# Minibinder substitutions against a Streptomyces Hsp90 ATPase activator homologue

The target was the Activator of Hsp90 ATPase homologue 1/2-like C-terminal domain-containing protein from Streptomyces.

Target sequence: MAEQIPPGTSTSHGDTHTVRFVVPLAHPEERVWLALTTPGGLRGWLAEAEVLQARLGGAVTLRWLNTKPATVVSGTVTAWDVERIVEYTVEVHGRMRFHIEPGGPPGSTVLRFTNEFRGTDDLRLDCLAGWHDHFTYLADFLDGRAADWAAWSRERWQDLRDRYEARDFGAT

Starting binder: MSPERLRELIAFLRRHRATQSPEQLYWLVGDAALAAGGGDEALARAVFAQISAAVRADPELGRIFASPEFLRSFERQVRRKYR

This is the structural model for those sequences.
């Protein structure tokens, strides 16, 4: 299990799922903001931003680099509050909202993440594992180690997914 | 854990037996038990004991979960979660 990313949670109402993560990062808010809001940043941990109009209502097109075949989704920037909030709402993956807050130690950040979408329970588990895997890359990217997408392996994602699925058997 | 949930967990573990190491299967059981505990360590341990009995009794899983490493794996998960 990735040791520094606290496990995410999810809730469901019908076929609408909300995935949440709270990610402590040992980096200042402005560094985290750039990682979430620039093409160079996003490529380092999440996706190729083929289009990114960095403003409320701007267009966004993301190409996931860890899928085969590569999945491309489009949408808009649905929240934009510099160094505090960004939200991208795209096809399939829905609403992806990032809240940046100061962390406890000086120079640290707490990133609160919510992803709301419609889909199957399998998609919910896929997304829990996917976001956990990506947030592990985010921590590495901020430390100066951008993801090498050509070398991406399904192994960590699959291990995370199996563990999230196992957790469901304990839930009521 | 309800008998139905336990049966489903056993089926889940059987499906993963062919592709997972014993240690990975131990983690899956621990994850289920810790989730059932809901932050209550004593409850998590009680559920772990329930699952242990079931997996040890299962013809396909029994040998894998008979190893002393099974309990040791769970104890590491508990330490990590609560300390």
């Amino acid at each position: 299990m990735a040791e520094q990313i606290p496990p995410g949670t999810s809730t469901s109402h019908g076929d609408t799922h909300t995935v949440r993560f709270v990610v402590p990062l040992a980096h200042p808010e402005e560094r985290v903001w750039l990682a979430l809001t620039t093409p160079g940043g996003l490529r380092g941990w999440l996706a190729e931003a083929e289009v990114l109009q960095a403003r409320l209502g701007g267009a966004v097109t993301l190409r996931w680099l860890n899928t085969k075949p590569a999945t491309v989704v489009s949408g808009t920037v649905t929240a934009w509050d510099v160094e505090r909030i960004v939200e991208y709402t795209v096809e399939v993956h829905g609403r992806m909202r990032f809240h940046i807050e100061p962390g406890g130690p000086p120079g640290s950040t707490v990133l609160r993440f919510t992803n709301e979408f419609r889909g199957t329970d399998d998609l919910r588990l896929d997304c829990l594992a996917g976001w956990h895997d990506h947030f592990t890359y985010l921590a590495d990217f901020l430390d100066g180690r951008a993801a090498d997408w050509a070398a991406w392996s399904r192994e960590r994602w699959q291990d995370l997914r199996d563990r999230y699925e196992a957790r469901d058997f304990g839930a009521t | 854990m309800s008998p139905e949930r336990l049966r489903e967990l056993i089926a889940f573990l059987r499906r993963h037996r062919a592709t997972q190491s014993p240690e990975q299967l131990y983690w899956l059981v621990g994850d289920a038990a810790l989730a059932a505990g809901g932050g209550d360590e004593a409850l998590a341990r009680a559920v772990f004991a329930q699952i242990s009995a079931a997996v040890r009794a299962d013809p396909e899983l029994g040998r894998i979960f008979a190893s002393p490493e099974f309990l040791r794996s769970f104890e590491r998960q508990v330490r990590r979660k609560y300390r």

All structures and binding effects here were computed and would need experiments to confirm them.

## Design 1

Introduced into the starting binder, arginine 5 to tyrosine was a large setback for predicted binding. Arg5, in helix 1, had hydrogen-bonded to the backbone of target Asp168 and Ala171, whereas the variant could not be placed reliably. A rigid ring may fit poorly where a flexible, positive side chain had reached the target.

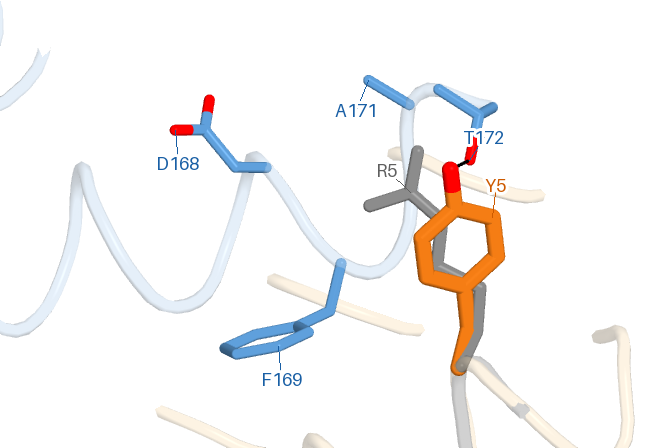
Arginine 5 to tyrosine, with the old side chain in gray, the new one in orange, and target Asp168, Phe169, Ala171 and Thr172 in blue. In every panel, a dashed line is a polar contact in that particular model; the description keeps to bonds found in a majority of the models.

## Design 2

Carrying glutamate 8 to phenylalanine, the binder was predicted to bind less well than the current lead, still the starting sequence. Both side chains lay against target Phe169 from helix 1, so the contacts did not explain the decline.

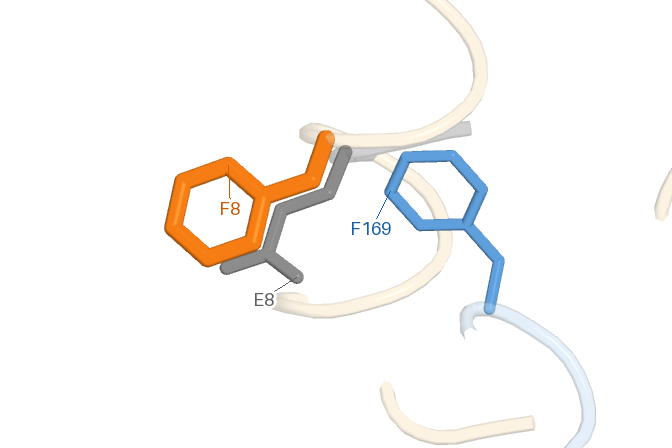
Glutamate 8 to phenylalanine, beside target Phe169.

## Design 3

When alanine 32 to isoleucine was modeled, the complex was greatly destabilized. Ala32, in helix 2, had only grazed target Ala166, Phe169 and Gly170, and the variant had no dependable binding position. The space between the helices was probably too tight for a branched side chain.

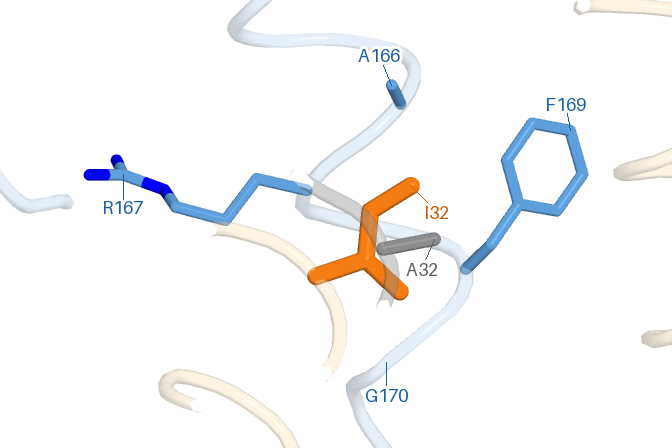
Alanine 32 to isoleucine, with target Ala166, Arg167, Phe169 and Gly170.

## Design 4

The leucine 9 to phenylalanine variant, modeled with the target, appeared to be a stronger binder and became the current lead. Leu9, in helix 1, had rested against target Phe169. Phe9 kept that contact and also reached target Ala166, while binder Arg5 gained packing against target Phe169. The larger ring probably covered this nonpolar patch more fully.

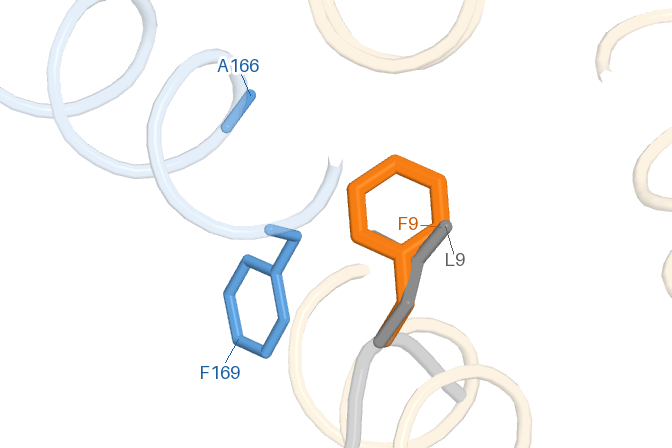
Leucine 9 to phenylalanine, with target Ala166 and Phe169.

## Design 5

The glutamine 77 to phenylalanine variant was predicted to engage the target about as strongly as the current lead did. Either residue, in helix 5, merely brushed target Arg163, and binder Trp27 lost its packing against that arginine. The substitution was not kept.

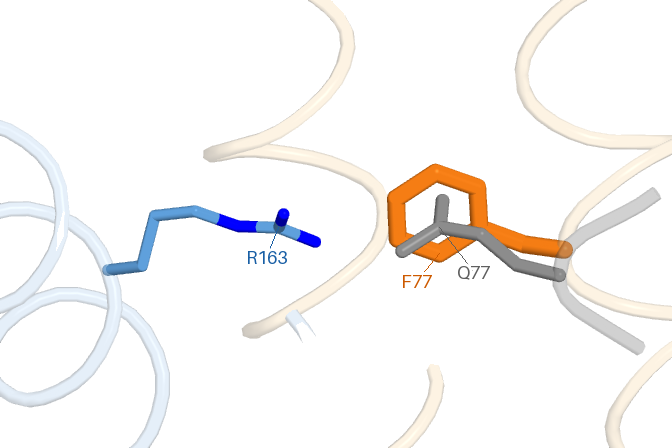
Glutamine 77 to phenylalanine, near target Arg163.

## Design 6

Introduced together, arginine 5 to valine, phenylalanine 12 to arginine and tryptophan 27 to glutamate were a large setback for predicted binding. Binder Arg5 had contacted target Asp168, Phe169 and Thr172, binder Phe12 had covered target Asp162, Glu165, Ala166 and Phe169, and binder Trp27 had leaned on target Arg163. No reliable arrangement emerged for the variant. Replacing interface rings with charges plausibly hurt, but no single substitution could be blamed.

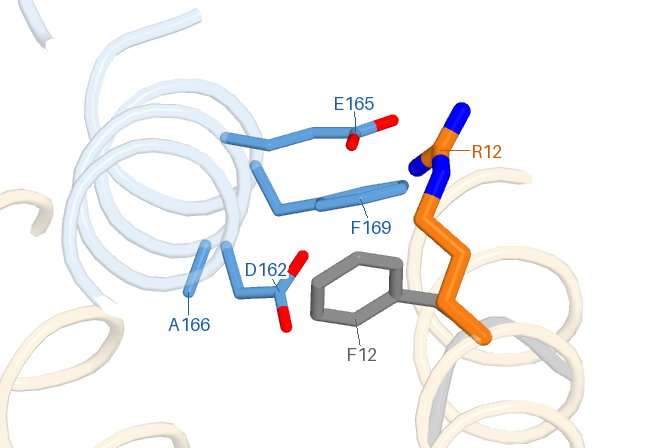
Phenylalanine 12 to arginine, with the variant laid onto the earlier design's pose beside target Asp162, Glu165, Ala166 and Phe169.

## Design 7

Carrying tryptophan 27 to leucine, the binder improved in predicted binding and became the current lead. Leu27, in helix 2, lay against target Arg163 as the tryptophan had. Binder Gln24 gained packing and a backbone hydrogen bond with target Asp159, and binder Asp31 gained packing with target Arg167. The smaller side chain may have let helix 2 settle closer.

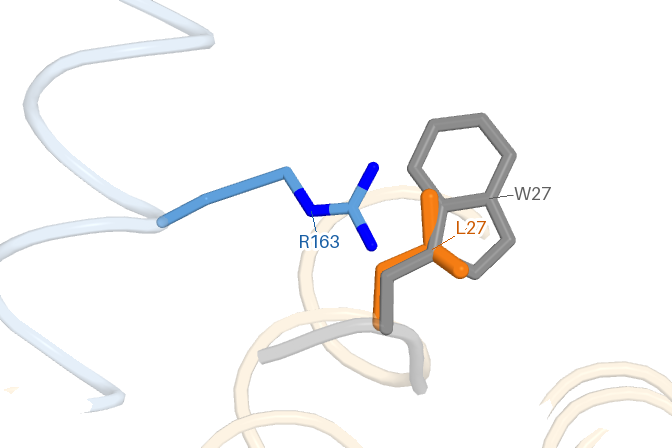
Tryptophan 27 to leucine, beside target Arg163.

## Design 8

When methionine 1 to alanine, arginine 5 to alanine and leucine 28 to tyrosine were modeled together, the complex was greatly destabilized. Position 1 stayed marginal, and Ala5 only skimmed target Phe169, where arginine had packed. Tyr28 retained the leucine's contacts with target Asp162, Arg163 and Ala166. Binder Arg15 gained a salt bridge to target Glu165, but binder Gln20 and Gln24 lost hydrogen bonds to target Asp162 and Asp159, respectively. Crowding by the tyrosine or lost packing at position 5 could have contributed.

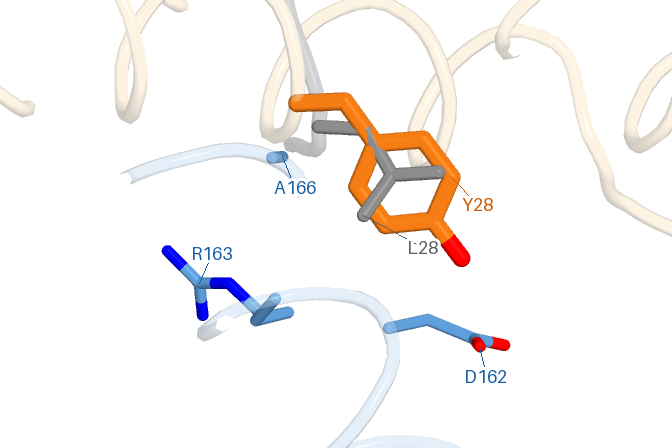
Leucine 28 to tyrosine, with target Asp162, Arg163 and Ala166.

## Design 9

The variant with arginine 5 to lysine, histidine 16 to lysine and arginine 17 to alanine appeared to bind more strongly in the model and became the current lead. Lys16, in helix 1, kept the histidine's packing against target Asp162 and added a salt bridge, while binder Gln20 lost its hydrogen bond to that aspartate. Lys5 touched target Phe169 more lightly than arginine had, and position 17 made no lasting contact either way. The new charge pair was a plausible cause, although it was not introduced alone.

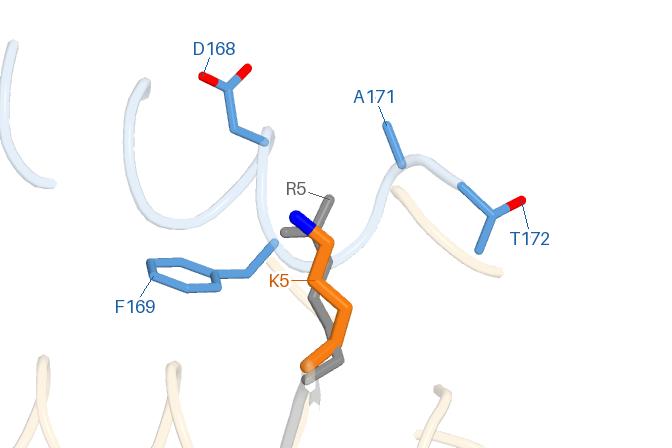
Arginine 5 to lysine, with target Asp168, Phe169, Ala171 and Thr172.

## Design 10

The alanine 11 to glutamine variant was predicted to engage the target about as strongly as the current lead did, and was not kept. Neither side chain at this helix 1 position held any contact with the target. Binder Arg80 gained a hydrogen bond to the backbone of target Glu3, without evident benefit.

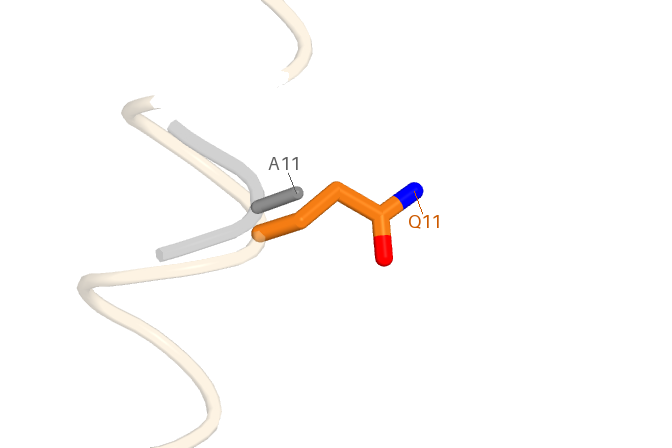
Alanine 11 to glutamine, with no target residue close enough to draw.

## Design 11

Introduced into the current lead, glutamine 24 to arginine was roughly neutral for predicted binding and was not kept. Arg24, in helix 2, preserved the packing against target Asp159 and added a salt bridge. The cost of pulling water from the charges and ordering a long side chain may have offset the attraction.

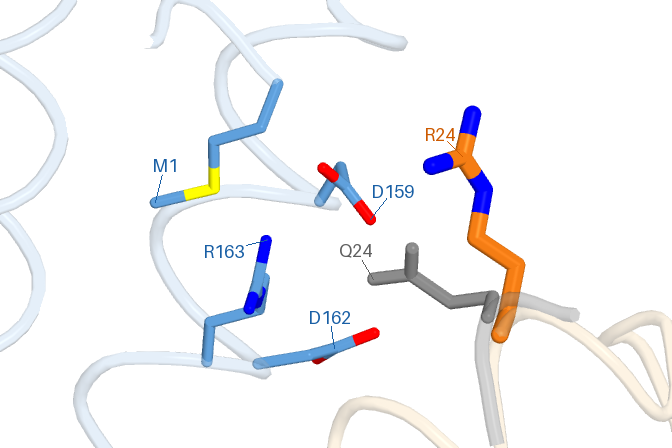
Glutamine 24 to arginine, with the target's Met1, Asp159, Asp162 and Arg163.

## Design 12

Carrying phenylalanine 9 to serine, the binder was severely impaired in predicted binding relative to the current lead. The ring had covered target Ala166 and Phe169, whereas serine scarcely reached the latter. A small polar residue presumably left the patch unfilled, consistent with design 4.

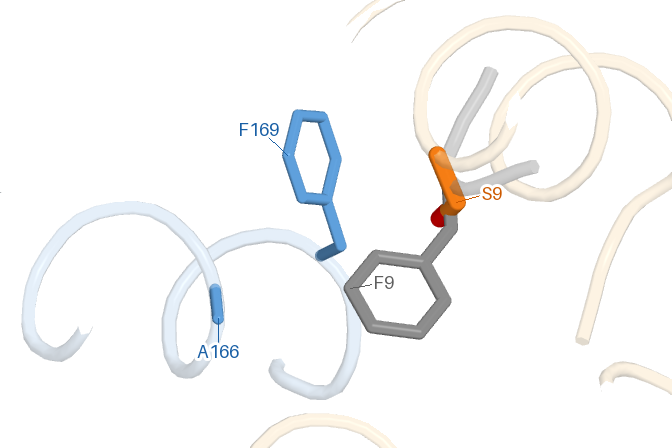
Phenylalanine 9 to serine, with target Ala166 and Phe169.

## Design 13

When lysine 16 to methionine was modeled, the complex was greatly destabilized. The packing and salt bridge with target Asp162 disappeared, and Met16 instead met target Phe141, Gly144 and Ala146, suggesting that the binder had shifted. Binder Met1 also lost its packing against target Phe169, and binder Asp31 its packing and salt bridge with target Arg167. The lysine's charge probably helped hold the binder in register.

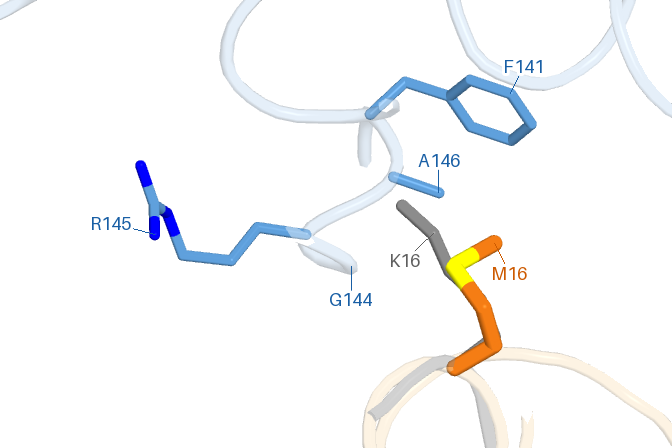
Lysine 16 to methionine, with the old binder laid onto the new pose beside target Phe141, Gly144, Arg145 and Ala146.

## Design 14

The alanine 36 to lysine variant, modeled with the target, seemed little different from the current lead and was not kept. Both residues sat against target Gly170 from helix 2, and the lysine's extra length may simply have extended into solvent.

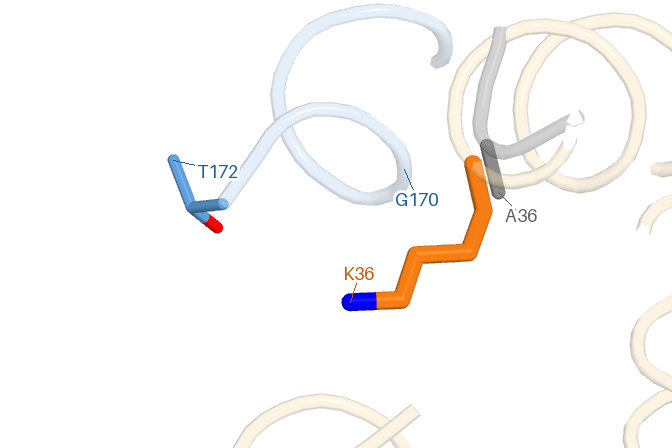
Alanine 36 to lysine, with target Gly170 and Thr172.

## Design 15

The variant with phenylalanine 9 to methionine, aspartate 31 to glutamine and alanine 35 to asparagine was predicted to engage the target far less strongly than the current lead did. Met9 contacted target Phe169 but no longer Ala166. Neutral Gln31 gave up the aspartate's packing and salt bridges with target Arg163 and Arg167. Asn35 stayed against target Arg167 and hydrogen-bonded to its backbone, but lost target Gly170. The missing charge pairs and packing likely outweighed the new bond, though their effects could not be separated.

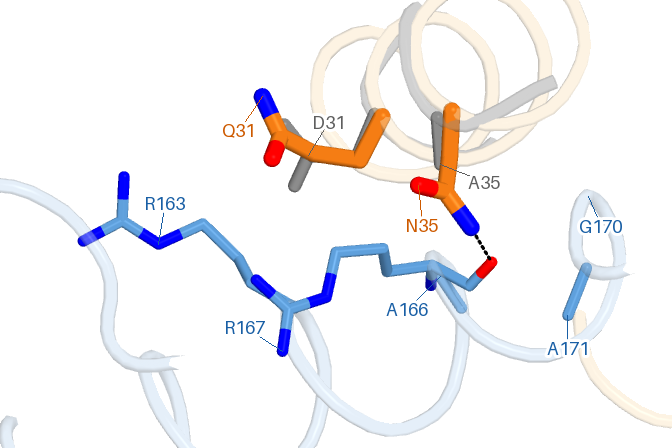
Alanine 35 to asparagine and aspartate 31 to glutamine, with target Arg163, Ala166, Arg167, Gly170 and Ala171.

## Design 16

Introduced into the current lead, glutamate 8 to valine was roughly neutral for predicted binding and was not kept. Valine nestled against target Phe169, which the glutamate only grazed in this background. As in design 2, a nonpolar residue here brought no advantage.

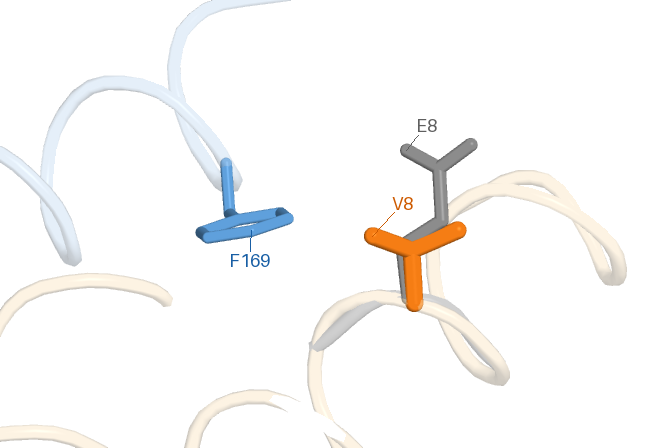
Glutamate 8 to valine, beside target Phe169.

## Design 17

Carrying glutamate 8 to valine, phenylalanine 9 to tyrosine and lysine 16 to leucine, the binder was severely impaired in predicted binding relative to the current lead. Its position on the target became uncertain. Since valine alone had been tolerated, suspicion fell on Tyr9, which added a hydroxyl to the ring covering target Ala166 and Phe169, and on Leu16, which could not form the salt bridge to target Asp162.

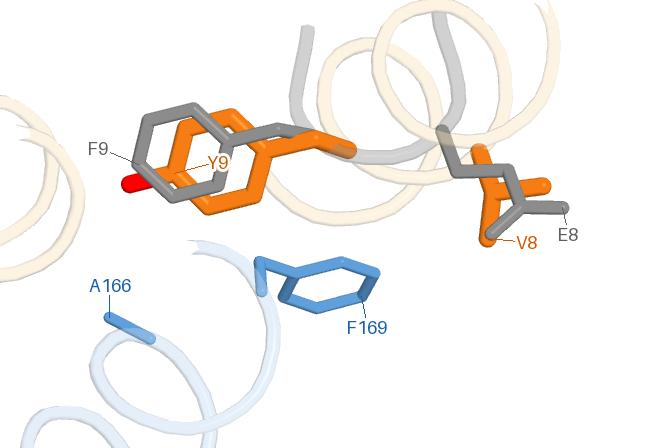
Phenylalanine 9 to tyrosine and glutamate 8 to valine, with target Ala166 and Phe169.

## Design 18

When phenylalanine 12 to arginine, glutamine 20 to methionine and glutamine 24 to glutamate were modeled together, the complex was greatly destabilized. Arg12 kept target Glu165 and Phe169, forming a salt bridge with the former, but lost target Asp162 and Ala166. Met20, in a loop, made fuller contact with target Asp162, while Glu24 put a negative charge beside target Asp159.

Elsewhere, binder Lys16 gained a salt bridge to target Glu165 but stopped packing against target Asp162. Binder Leu27 lost its packing with target Arg163, and binder Asp31 its salt bridge to target Arg167. Charge repulsion and the missing ring may both have mattered.

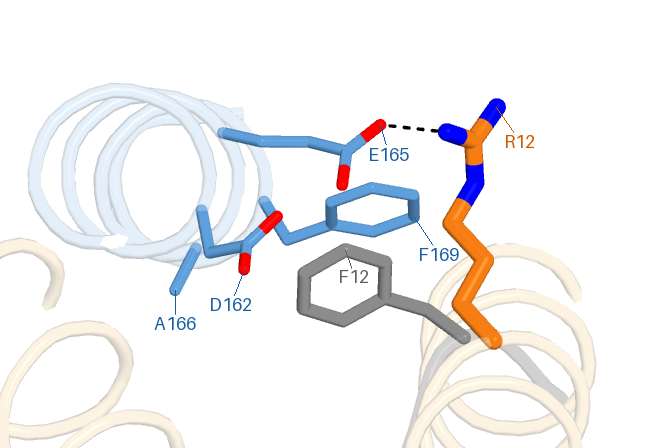
Phenylalanine 12 to arginine, with target Asp162, Glu165, Ala166 and Phe169.

## Final design

Design 9 was the best overall, with far better predicted binding than the start and a confidently modeled interface. It carried arginine 5 to lysine, leucine 9 to phenylalanine, histidine 16 to lysine, arginine 17 to alanine and tryptophan 27 to leucine.

Final sequence: MSPEKLREFIAFLRRKAATQSPEQLYLLVGDAALAAGGGDEALARAVFAQISAAVRADPELGRIFASPEFLRSFERQVRRKYR

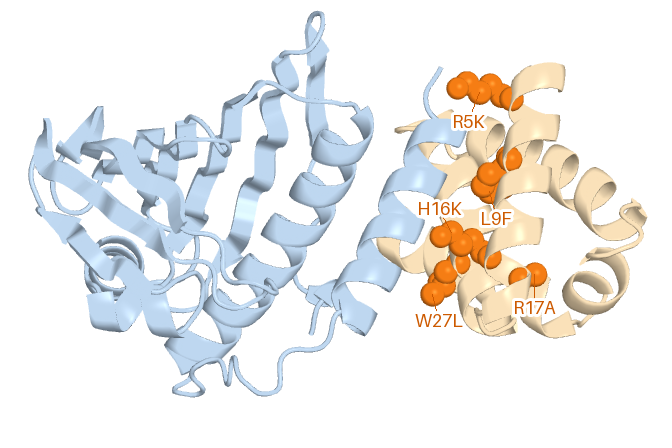
The final complex, with the target in pale blue, the binder in pale orange and side chains that differ from the start as orange spheres.

## What the target wanted from a binder

The predictions favored laying binder helices 1 and 2 along the target's helical stretch from Asp159 to Gly170, with a nonpolar center flanked by complementary charges. Binder Phe9 and Phe12 covered target Ala166 and Phe169, with binder Leu28 alongside, and leucine at binder position 27 suited target Arg163 better than tryptophan. Positive Lys16 on the binder paired with target Asp162, and negative Asp31 with target Arg163 and Arg167. Single substitutions supported the choices at positions 9, 16 and 27, whereas 12, 28 and 31 were changed only in combination.

The models also favored keeping binder position 32 small and position 5 flexible and positive. They disfavored tyrosine at 5, phenylalanine at 8, a small polar residue at 9 and loss of the charge at 16. Combined substitutions suggested avoiding arginine at 12, an acid at 24, a bulky ring at 28 and loss of the charge at 31. The single changes at 11, 24, 36 and 77 made little predicted difference, even where they added a contact.